Nanobody mutations against a Collinsella multidrug transporter

The target was a multidrug transporter from Collinsella, possibly a single domain of it: MGEVTESDWKLFKELLPKWQESYMEMLIGQYIEILNGGSEASSRFWALEERINRDKLSSGVLVNDIRRSTMRYEIANLLSDNVITLDDLDGFTEDINGYARRCIGRQER

The starting binder was a 115-residue nanobody (VHH): QLQLVESGGGLVQAGGSMRLSCAASRNVFNYVLGWHRQAPGKQRELVAKIFAGSITYADSVKGRFTISRDNTKNTVYLQMNSLKVEDTAVYYCAATRLFNGKTYWGQGTQVTVSS

Backbone model:
């Protein structure tokens, strides 16, 4: 019911793809580490397959129909999956930053 | 705010080894982590940085220093071997957020290499 502000929504749409690309850059680097490891080729192949299957479900990778009404839920997922931190929300209003702080407090980090 | 705390510095003989640690107060999975150093009267310079599997070293430390990270502890390390007097400096931990380039710095730890 409490819809996010237009400014927060526009900023979120601008930043989300950048956050996801940054997250996927880190994943790609980790995959390269797996492939360059010292184990047998078959072990490295299946380790990579397992990692991709797990990682593709992360809010940093999975592309969903993103809506203004679900923006807060998406931010909570991004925080929970460590795709973003509170520092990444610096340009958002207190409405969003207050929400995010409450999410982190509930998660007991 | 993201905070970085260095440890492990001190006095060491030339040819010796030392390991620096830097603990982050928040998850730094998506950050470029690195070590910089500043000797008296000199500008701060990059020593090493790591992003996932990509590692960069300054030419002056290649083969002697090794950077690593432990994402489960939000910690980056610098193993310094075959230390030289010219490695004497304050060493700073840095974390850079890739998507916007914002860099967070630690307070520094002194490394002094005596002959």
């Amino acid at each position: 019911m409490g819809e996010v502000t237009e400014s927060d929504w526009k900023l979120f749409k601008e930043l989300l793809p950048k956050w996801q690309e940054s997250y996927m850059e880190m994943l790609i680097g980790q995959y390269i580490e797996i492939l360059n490891g010292g184990s047998e080729a078959s072990s490295r192949f299946w380790a990579l397959e397992e990692r991709i299957n797990r990682d593709k479900l992360s809010s940093g990778v999975l592309v969903n129909d993103i809506r203004r009404s679900t923006m807060r839920y998406e931010i909570a997922n991004l925080l929970s999956d460590n795709v973003i931190t509170l520092d990444d929300l610096d340009g958002f209003t207190e409405d969003i930053n207050g929400y995010a702080r409450r999410c982190i407090g509930r998660q007991e980090r | 705010q993201l905070q970085l705390v260095e440890s492990g510095g001190g006095l060491v003989q030339a040819g010796g080894s030392m390991r620096l640690s830097c603990a982050a107060s928040r998850n730094v999975f998506n950050y470029v982590l690195g070590w910089h150093r500043q000797a008296p009267g000199k500008q701060r310079e990059l020593v090493a940085k790591i992003f996932a599997g990509s590692i960069t070293y300054a030419d002056s430390v290649k083969g002697r220093f090794t950077i690593s990270r432990d994402n489960t502890k939000n910690t980056v390390y610098l193993q310094m071997n075959s230390l030289k007097v010219e490695d004497t400096a304050v060493y700073y931990c840095a974390a850079t957020r890739l998507f916007n380039g914002k860099t967070y710095w630690g307070q520094g730890t002194q490394v002094t290499v005596s002959s």

The site joined a helical stretch of the target, around Lys18 to Glu33, with a loop and helix around Asn82 to Asp88. The binder's CDR2 lay against the first stretch, while CDR1 and CDR3 each reached both. The backbone of its framework residue Leu2 hydrogen-bonded to target Asp87. Numbering is sequential along each chain and follows no antibody scheme.

Every structure and binding outcome here was computed, and none was measured. Each mutant was compared with the parent sequence, meaning the best design at that point, and a mutation was carried forward only where stated.

1. F51V shortened a CDR2 phenylalanine that rested against target Glu25 and Met26. The mutant was expected to be a weaker binder than the parent sequence. It could not be placed reliably on the target, so its contacts were unknown. Valine probably lacked the reach to cover the methionine and the aliphatic part of the glutamate.

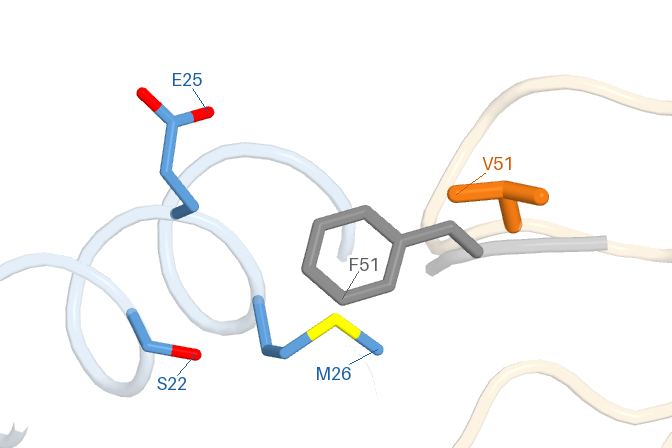
F51V is shown with the old side chain in gray, the new one in orange, and target Ser22, Glu25 and Met26 in blue. Dashes in these pictures mark polar contacts in a single prediction; only those that persist from model to model count as bonds in the text.

2. Y31L replaced the CDR1 tyrosine that hydrogen-bonded to target Thr85. A much weaker binder was predicted, with no dependable model of the complex. Leucine has neither a hydroxyl nor an aromatic ring, and the loss of either could have been responsible.

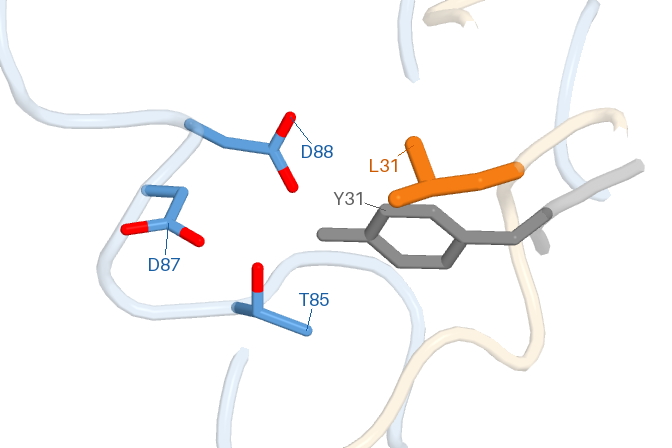
Y31L is shown beside target Thr85, Asp87 and Asp88.

3. L98F enlarged a CDR3 leucine that lay against target Ser22 and Glu25. This mutant was expected to bind far more weakly. Its position on the target was uncertain, but a rigid ring may have been too bulky for the space that leucine filled against the helix.

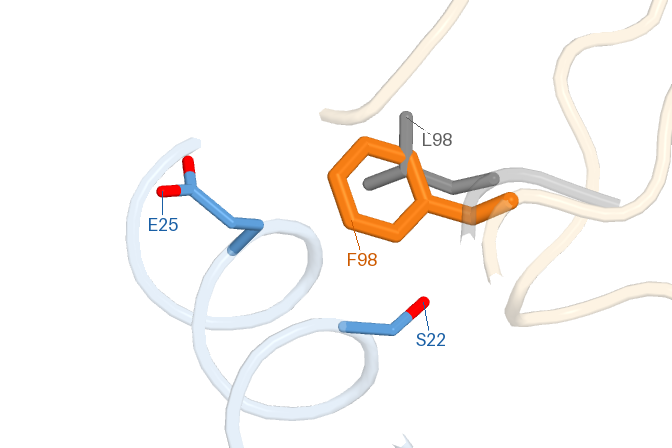
L98F is overlaid on the parent's pose, with target Ser22 and Glu25.

4. N30D put a negative charge on CDR1 Asn30, which touched target Tyr23 and hydrogen-bonded to the backbone of target Val83. The expected result was a much weaker binder, and no trustworthy arrangement emerged. Aspartate keeps the shape of asparagine but cannot donate a hydrogen bond, so it was plausibly a poor partner for a backbone carbonyl.

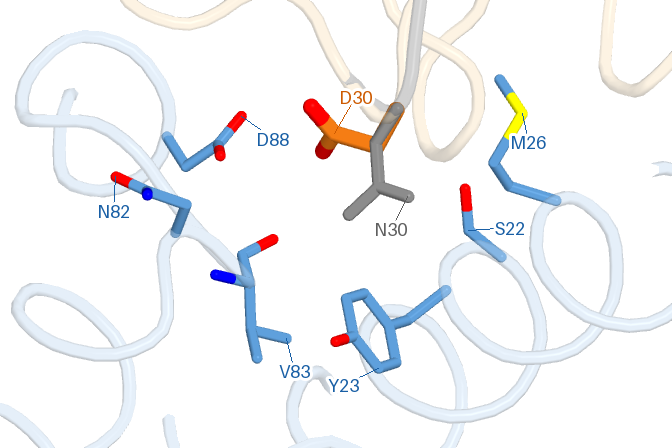
N30D is overlaid on the parent's pose, near target Tyr23, Asn82, Val83 and Asp88.

5. N30F exchanged the same asparagine, with its contacts to target Tyr23 and Val83, for an aromatic residue. Predicted binding fell sharply, and the complex was left unresolved. Any packing that a ring could offer the target's tyrosine apparently failed to make up for losing a small polar amide.

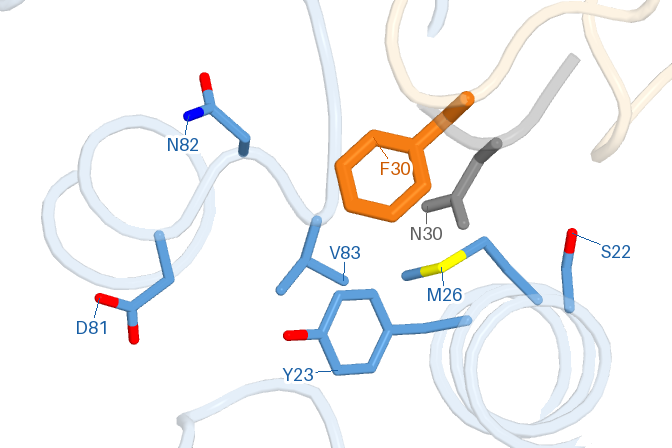
N30F is shown with target Tyr23, Met26, Asn82 and Val83.

6. F99V trimmed the CDR3 phenylalanine that sat among target Lys18, Trp19 and Asp88. The mutant was expected to be a far weaker binder. Its contacts could not be assigned with confidence. The ring had spanned both parts of the site, and valine was probably too short to do so.

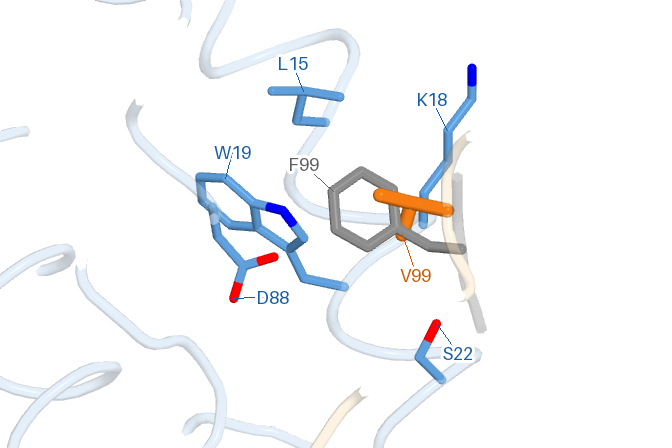
F99V is shown among target Leu15, Lys18, Trp19 and Asp88.

7. N27D turned the CDR1 asparagine that leaned on target Asn82 into an acid. Much weaker binding was predicted, without a reliable placement. Since size hardly changed, the likely cause was the lost amide or the added negative charge near an already acidic surface.

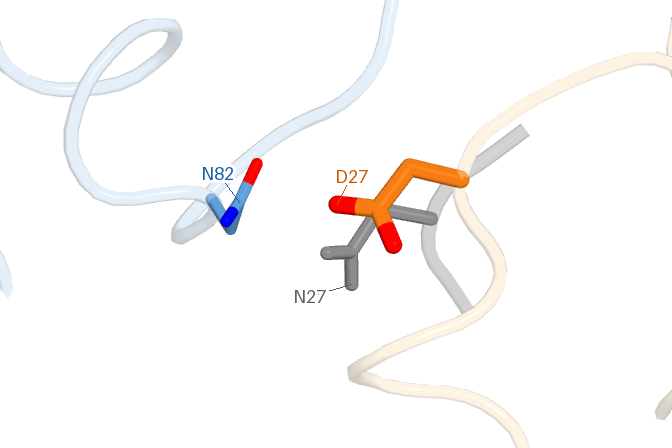
N27D is shown next to target Asn82.

8. R26H replaced the CDR1 arginine that lay on target Leu86 and formed a salt bridge with target Asp87. Expected binding was about the same, and the parent sequence was retained. Histidine made no persistent contact with the target, which suggested that the arginine's interactions contributed little overall.

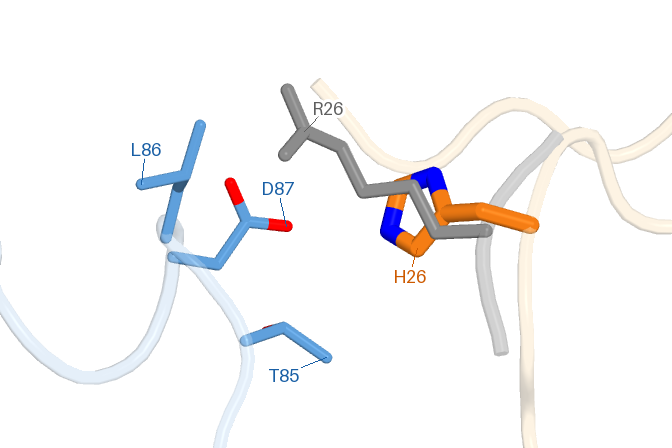
R26H is shown beside target Thr85, Leu86 and Asp87.

9. F29P substituted proline for the CDR1 phenylalanine that contacted target Tyr23, Met26 and Gln30. A far weaker binder was expected, and the model offered no settled binding geometry. Proline removes the backbone NH and restricts the chain, so it may have distorted CDR1 as well as giving up the ring's packing.

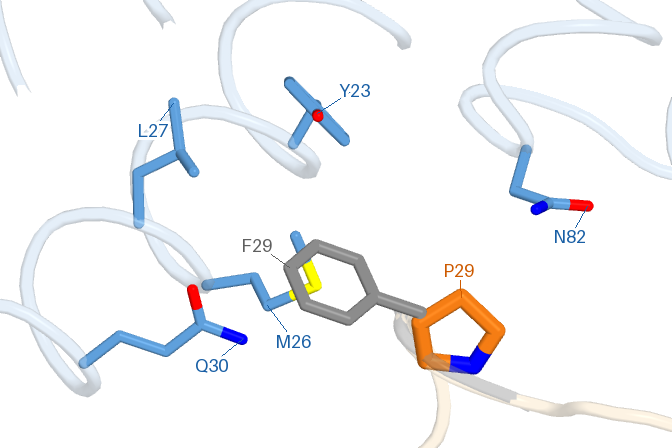
F29P is shown with target Tyr23, Met26, Gln30 and Asn82.

10. N30Y placed tyrosine where the binder's Asn30 met target Tyr23 and the Val83 backbone. This mutant was predicted to be a much weaker binder, with contacts too uncertain to read. Tyrosine can donate a hydrogen bond, but its hydroxyl probably lay too far out to stand in for the short amide.

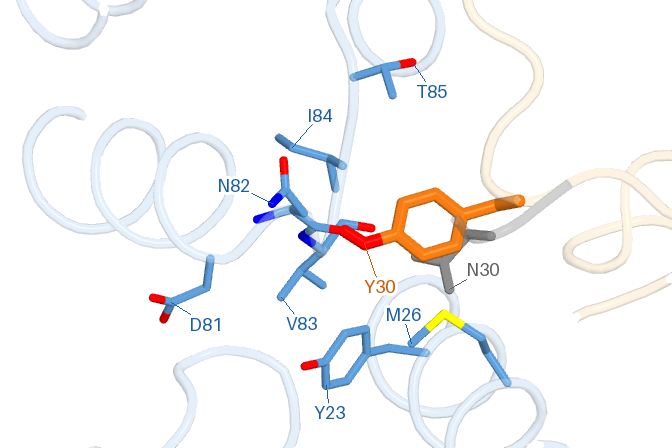
N30Y is shown near target Tyr23, Asn82, Val83 and Thr85.

11. F29Q put glutamine in place of the CDR1 ring that rested on target Tyr23, Met26 and Gln30. The mutant was expected to be a much stronger binder and became the parent sequence. Gln29 kept the contact with target Met26 and added a hydrogen bond to the backbone of target Asn82. A flexible side chain with a polar tip seemed to suit this junction of helix and loop better than phenylalanine or proline.

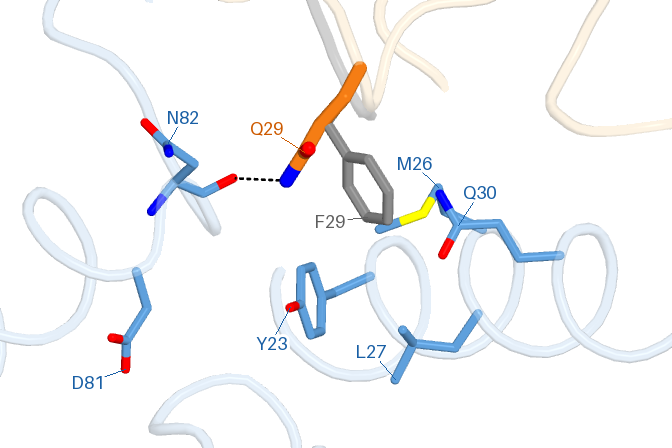
F29Q is shown with target Tyr23, Met26, Gln30 and Asn82.

12. N30F was made in the new parent sequence, where the binder's Asn30 hydrogen-bonded to the backbone of target Asn82 and Val83. Binding was expected to be far weaker, and no credible complex was obtained. Together with the aspartate and tyrosine mutants, this pointed to a need for a compact hydrogen-bond donor, whichever of the two residues preceded it.

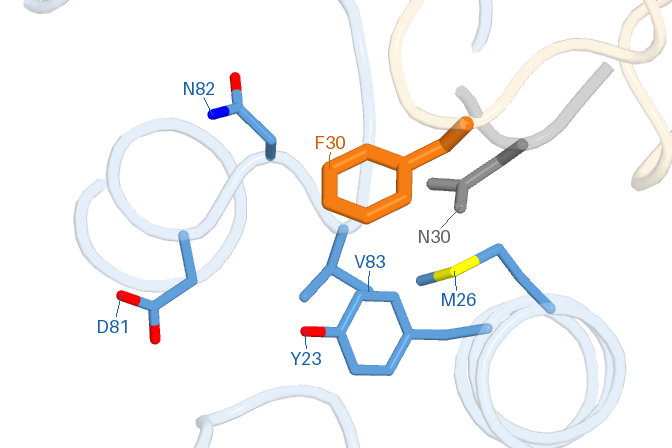
N30F is shown beside target Tyr23, Asp81, Asn82 and Val83.

13. V32I slightly enlarged a CDR1 valine that had no lasting contact with the target. Predicted binding was essentially unchanged, and the mutation was not kept. Isoleucine also stayed out of the interface, which probably explained why this conservative change mattered so little.

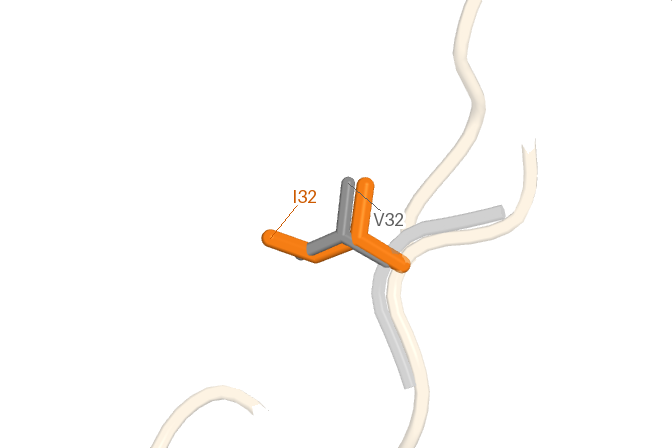
V32I is shown with no target residue close enough to draw.

14. Y104G removed the CDR3 tyrosine side chain that lay against target Asp87. The mutant was expected to be a much weaker binder. Its docking was uncertain. Glycine could have cost both the packing of the ring and some rigidity at the end of CDR3, and these effects could not be separated.

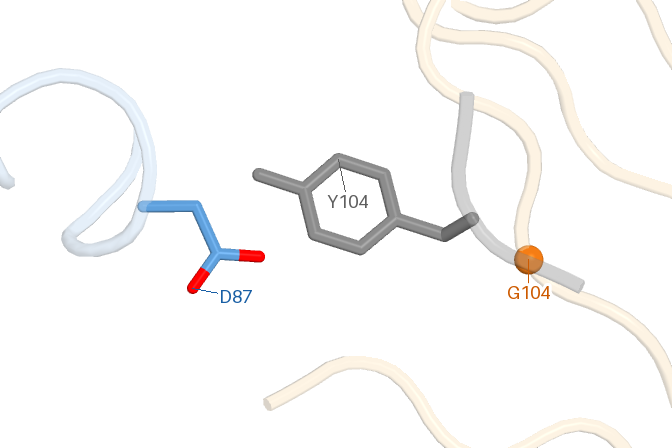
Y104G is shown next to target Asp87.

15. A52P introduced proline at the CDR2 alanine that touched target Gly29. A stronger binder was expected, and this mutant, which also carried Gln29, became the parent sequence. Pro52 contacted target Gln30 as well as Gly29, perhaps filling the space over the glycine while stiffening CDR2. The binder's Gln29 lost its hydrogen bond to the target Asn82 backbone, so that bond was apparently dispensable.

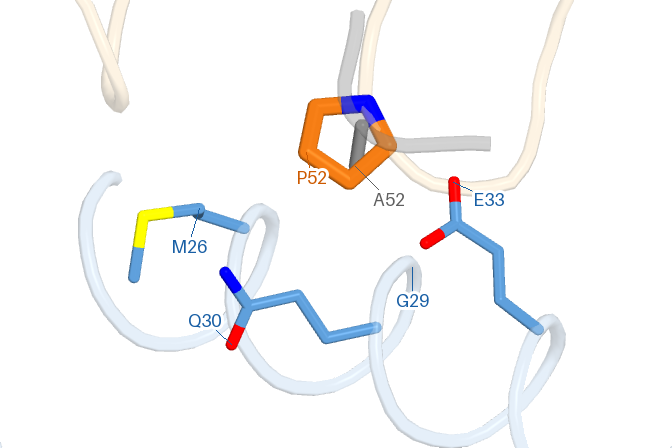
A52P is shown with target Met26, Gly29, Gln30 and Glu33.

16. P52D swapped that proline, seated on target Gly29 and Gln30, for aspartate. The prediction was for a far weaker binder, with no well-defined position on the target. Alanine and proline had both offered a small nonpolar surface, whereas a carboxylate was probably costly to bury against a helix bearing target Glu25 and Glu33.

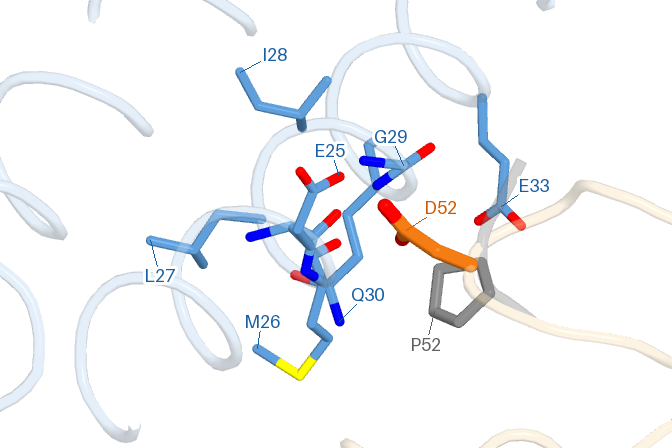
P52D is overlaid on the parent's pose, near target Glu25, Gly29, Gln30 and Glu33.

17. R26I replaced the CDR1 arginine that contacted target Leu86 and Asp87 and paired with the latter's charge. The mutant was expected to bind about as well as the parent sequence, which stayed in place. Ile26 settled against target Thr85, and the binder's Tyr31 gained packing there too. These contacts may have offered some compensation, although the histidine mutant had already suggested that the salt bridge was optional.

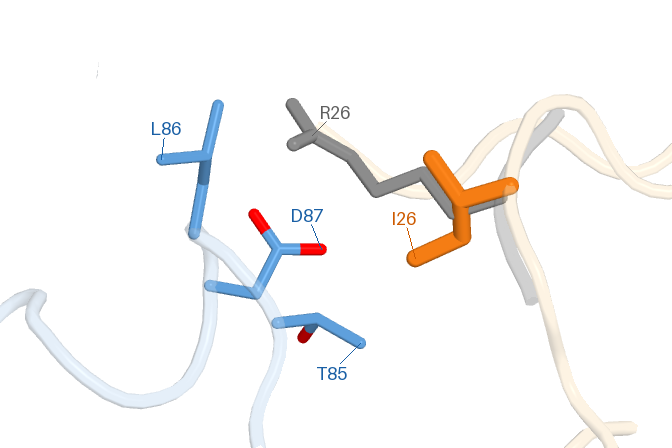
R26I is shown beside target Thr85, Leu86 and Asp87.

18. R97K changed the CDR3 arginine that hydrogen-bonded to target Ser22 and the Val83 backbone, and lay against target Asp88 in a salt bridge. Much weaker binding was expected. Lysine preserved only the salt bridge. Charge alone therefore seemed insufficient, probably because the broad guanidinium group could link both parts of the site in a way that a single amine could not.

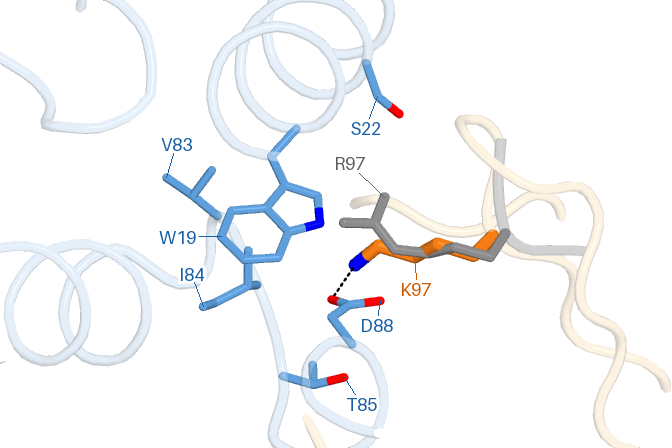
R97K is shown among target Trp19, Ser22, Val83 and Asp88.

19. G53K added a long, positive side chain to the CDR2 glycine whose backbone hydrogen-bonded to target Glu33. The mutant was expected to be a far weaker binder. Lys53 lay against that glutamate with neither the backbone bond nor a salt bridge. The binder's Pro52 lost contact with target Gln30, although its Gln29 regained the bond to the target Asn82 backbone. A side chain here probably disturbed the close approach of CDR2 to the helix.

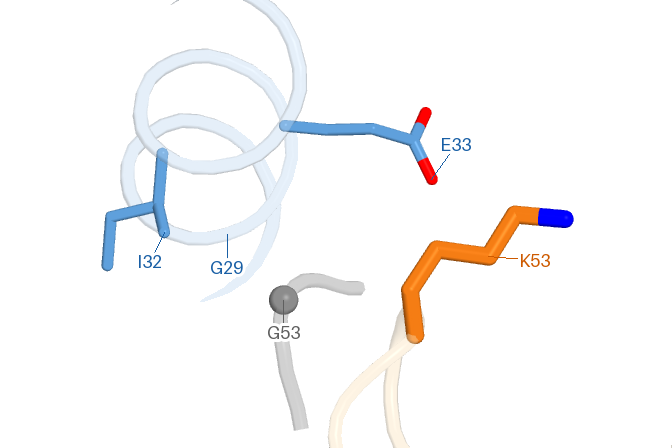
G53K is shown with target Gly29, Ile32 and Glu33.

The best design overall carried F29Q and A52P, had a confidently modelled interface, and was expected to be a much stronger binder than the starting nanobody: QLQLVESGGGLVQAGGSMRLSCAASRNVQNYVLGWHRQAPGKQRELVAKIFPGSITYADSVKGRFTISRDNTKNTVYLQMNSLKVEDTAVYYCAATRLFNGKTYWGQGTQVTVSS

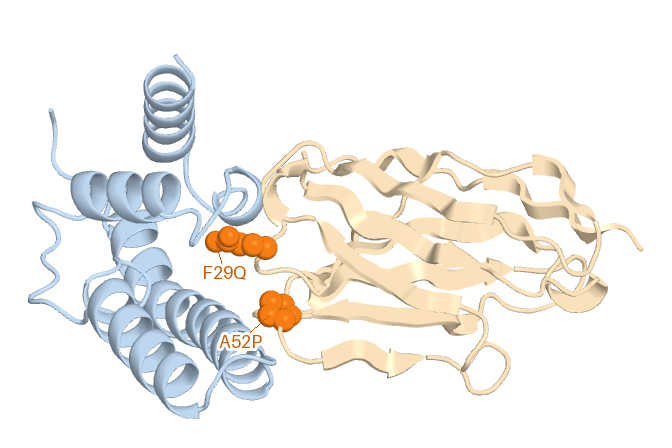
The whole final complex is shown with the target in pale blue, the binder in pale orange, and the binder's Gln29 and Pro52 side chains as orange spheres.

The predictions favored a binder that held the target's helical stretch and its Asn82 to Asp88 segment together. In CDR3, this meant arginine at 97 for hydrogen bonding as well as charge, leucine at 98 against target Ser22 and Glu25, phenylalanine at 99 beside target Lys18 and Trp19, and tyrosine at 104 against target Asp87. The binder's Lys102 also formed a salt bridge with target Asp90 in the final model, but its contribution was untested.

In CDR1, the predictions favored neutral amides: Asn27 against target Asn82, Gln29 against target Met26, and Asn30 bonded to the backbone of target Asn82 and Val83. Tyrosine was preferred to leucine at binder position 31, although it made no steady contact in the final model to explain this. In CDR2, the favored arrangement was an aromatic ring at 51, a compact proline at 52 over target Gly29, and glycine at 53 with its backbone close to target Glu33.

Binder positions 26 and 32 tolerated the substitutions tried, without predicted gain. The predictions argued against acids at binder positions 27, 30 and 52, aromatic rings at 30 and 98, smaller side chains at 51, 99 and 104, proline at 29, and lysine at 53 or 97. Acidic as the site was, shape and hydrogen-bond geometry appeared to count for more than positive charge alone.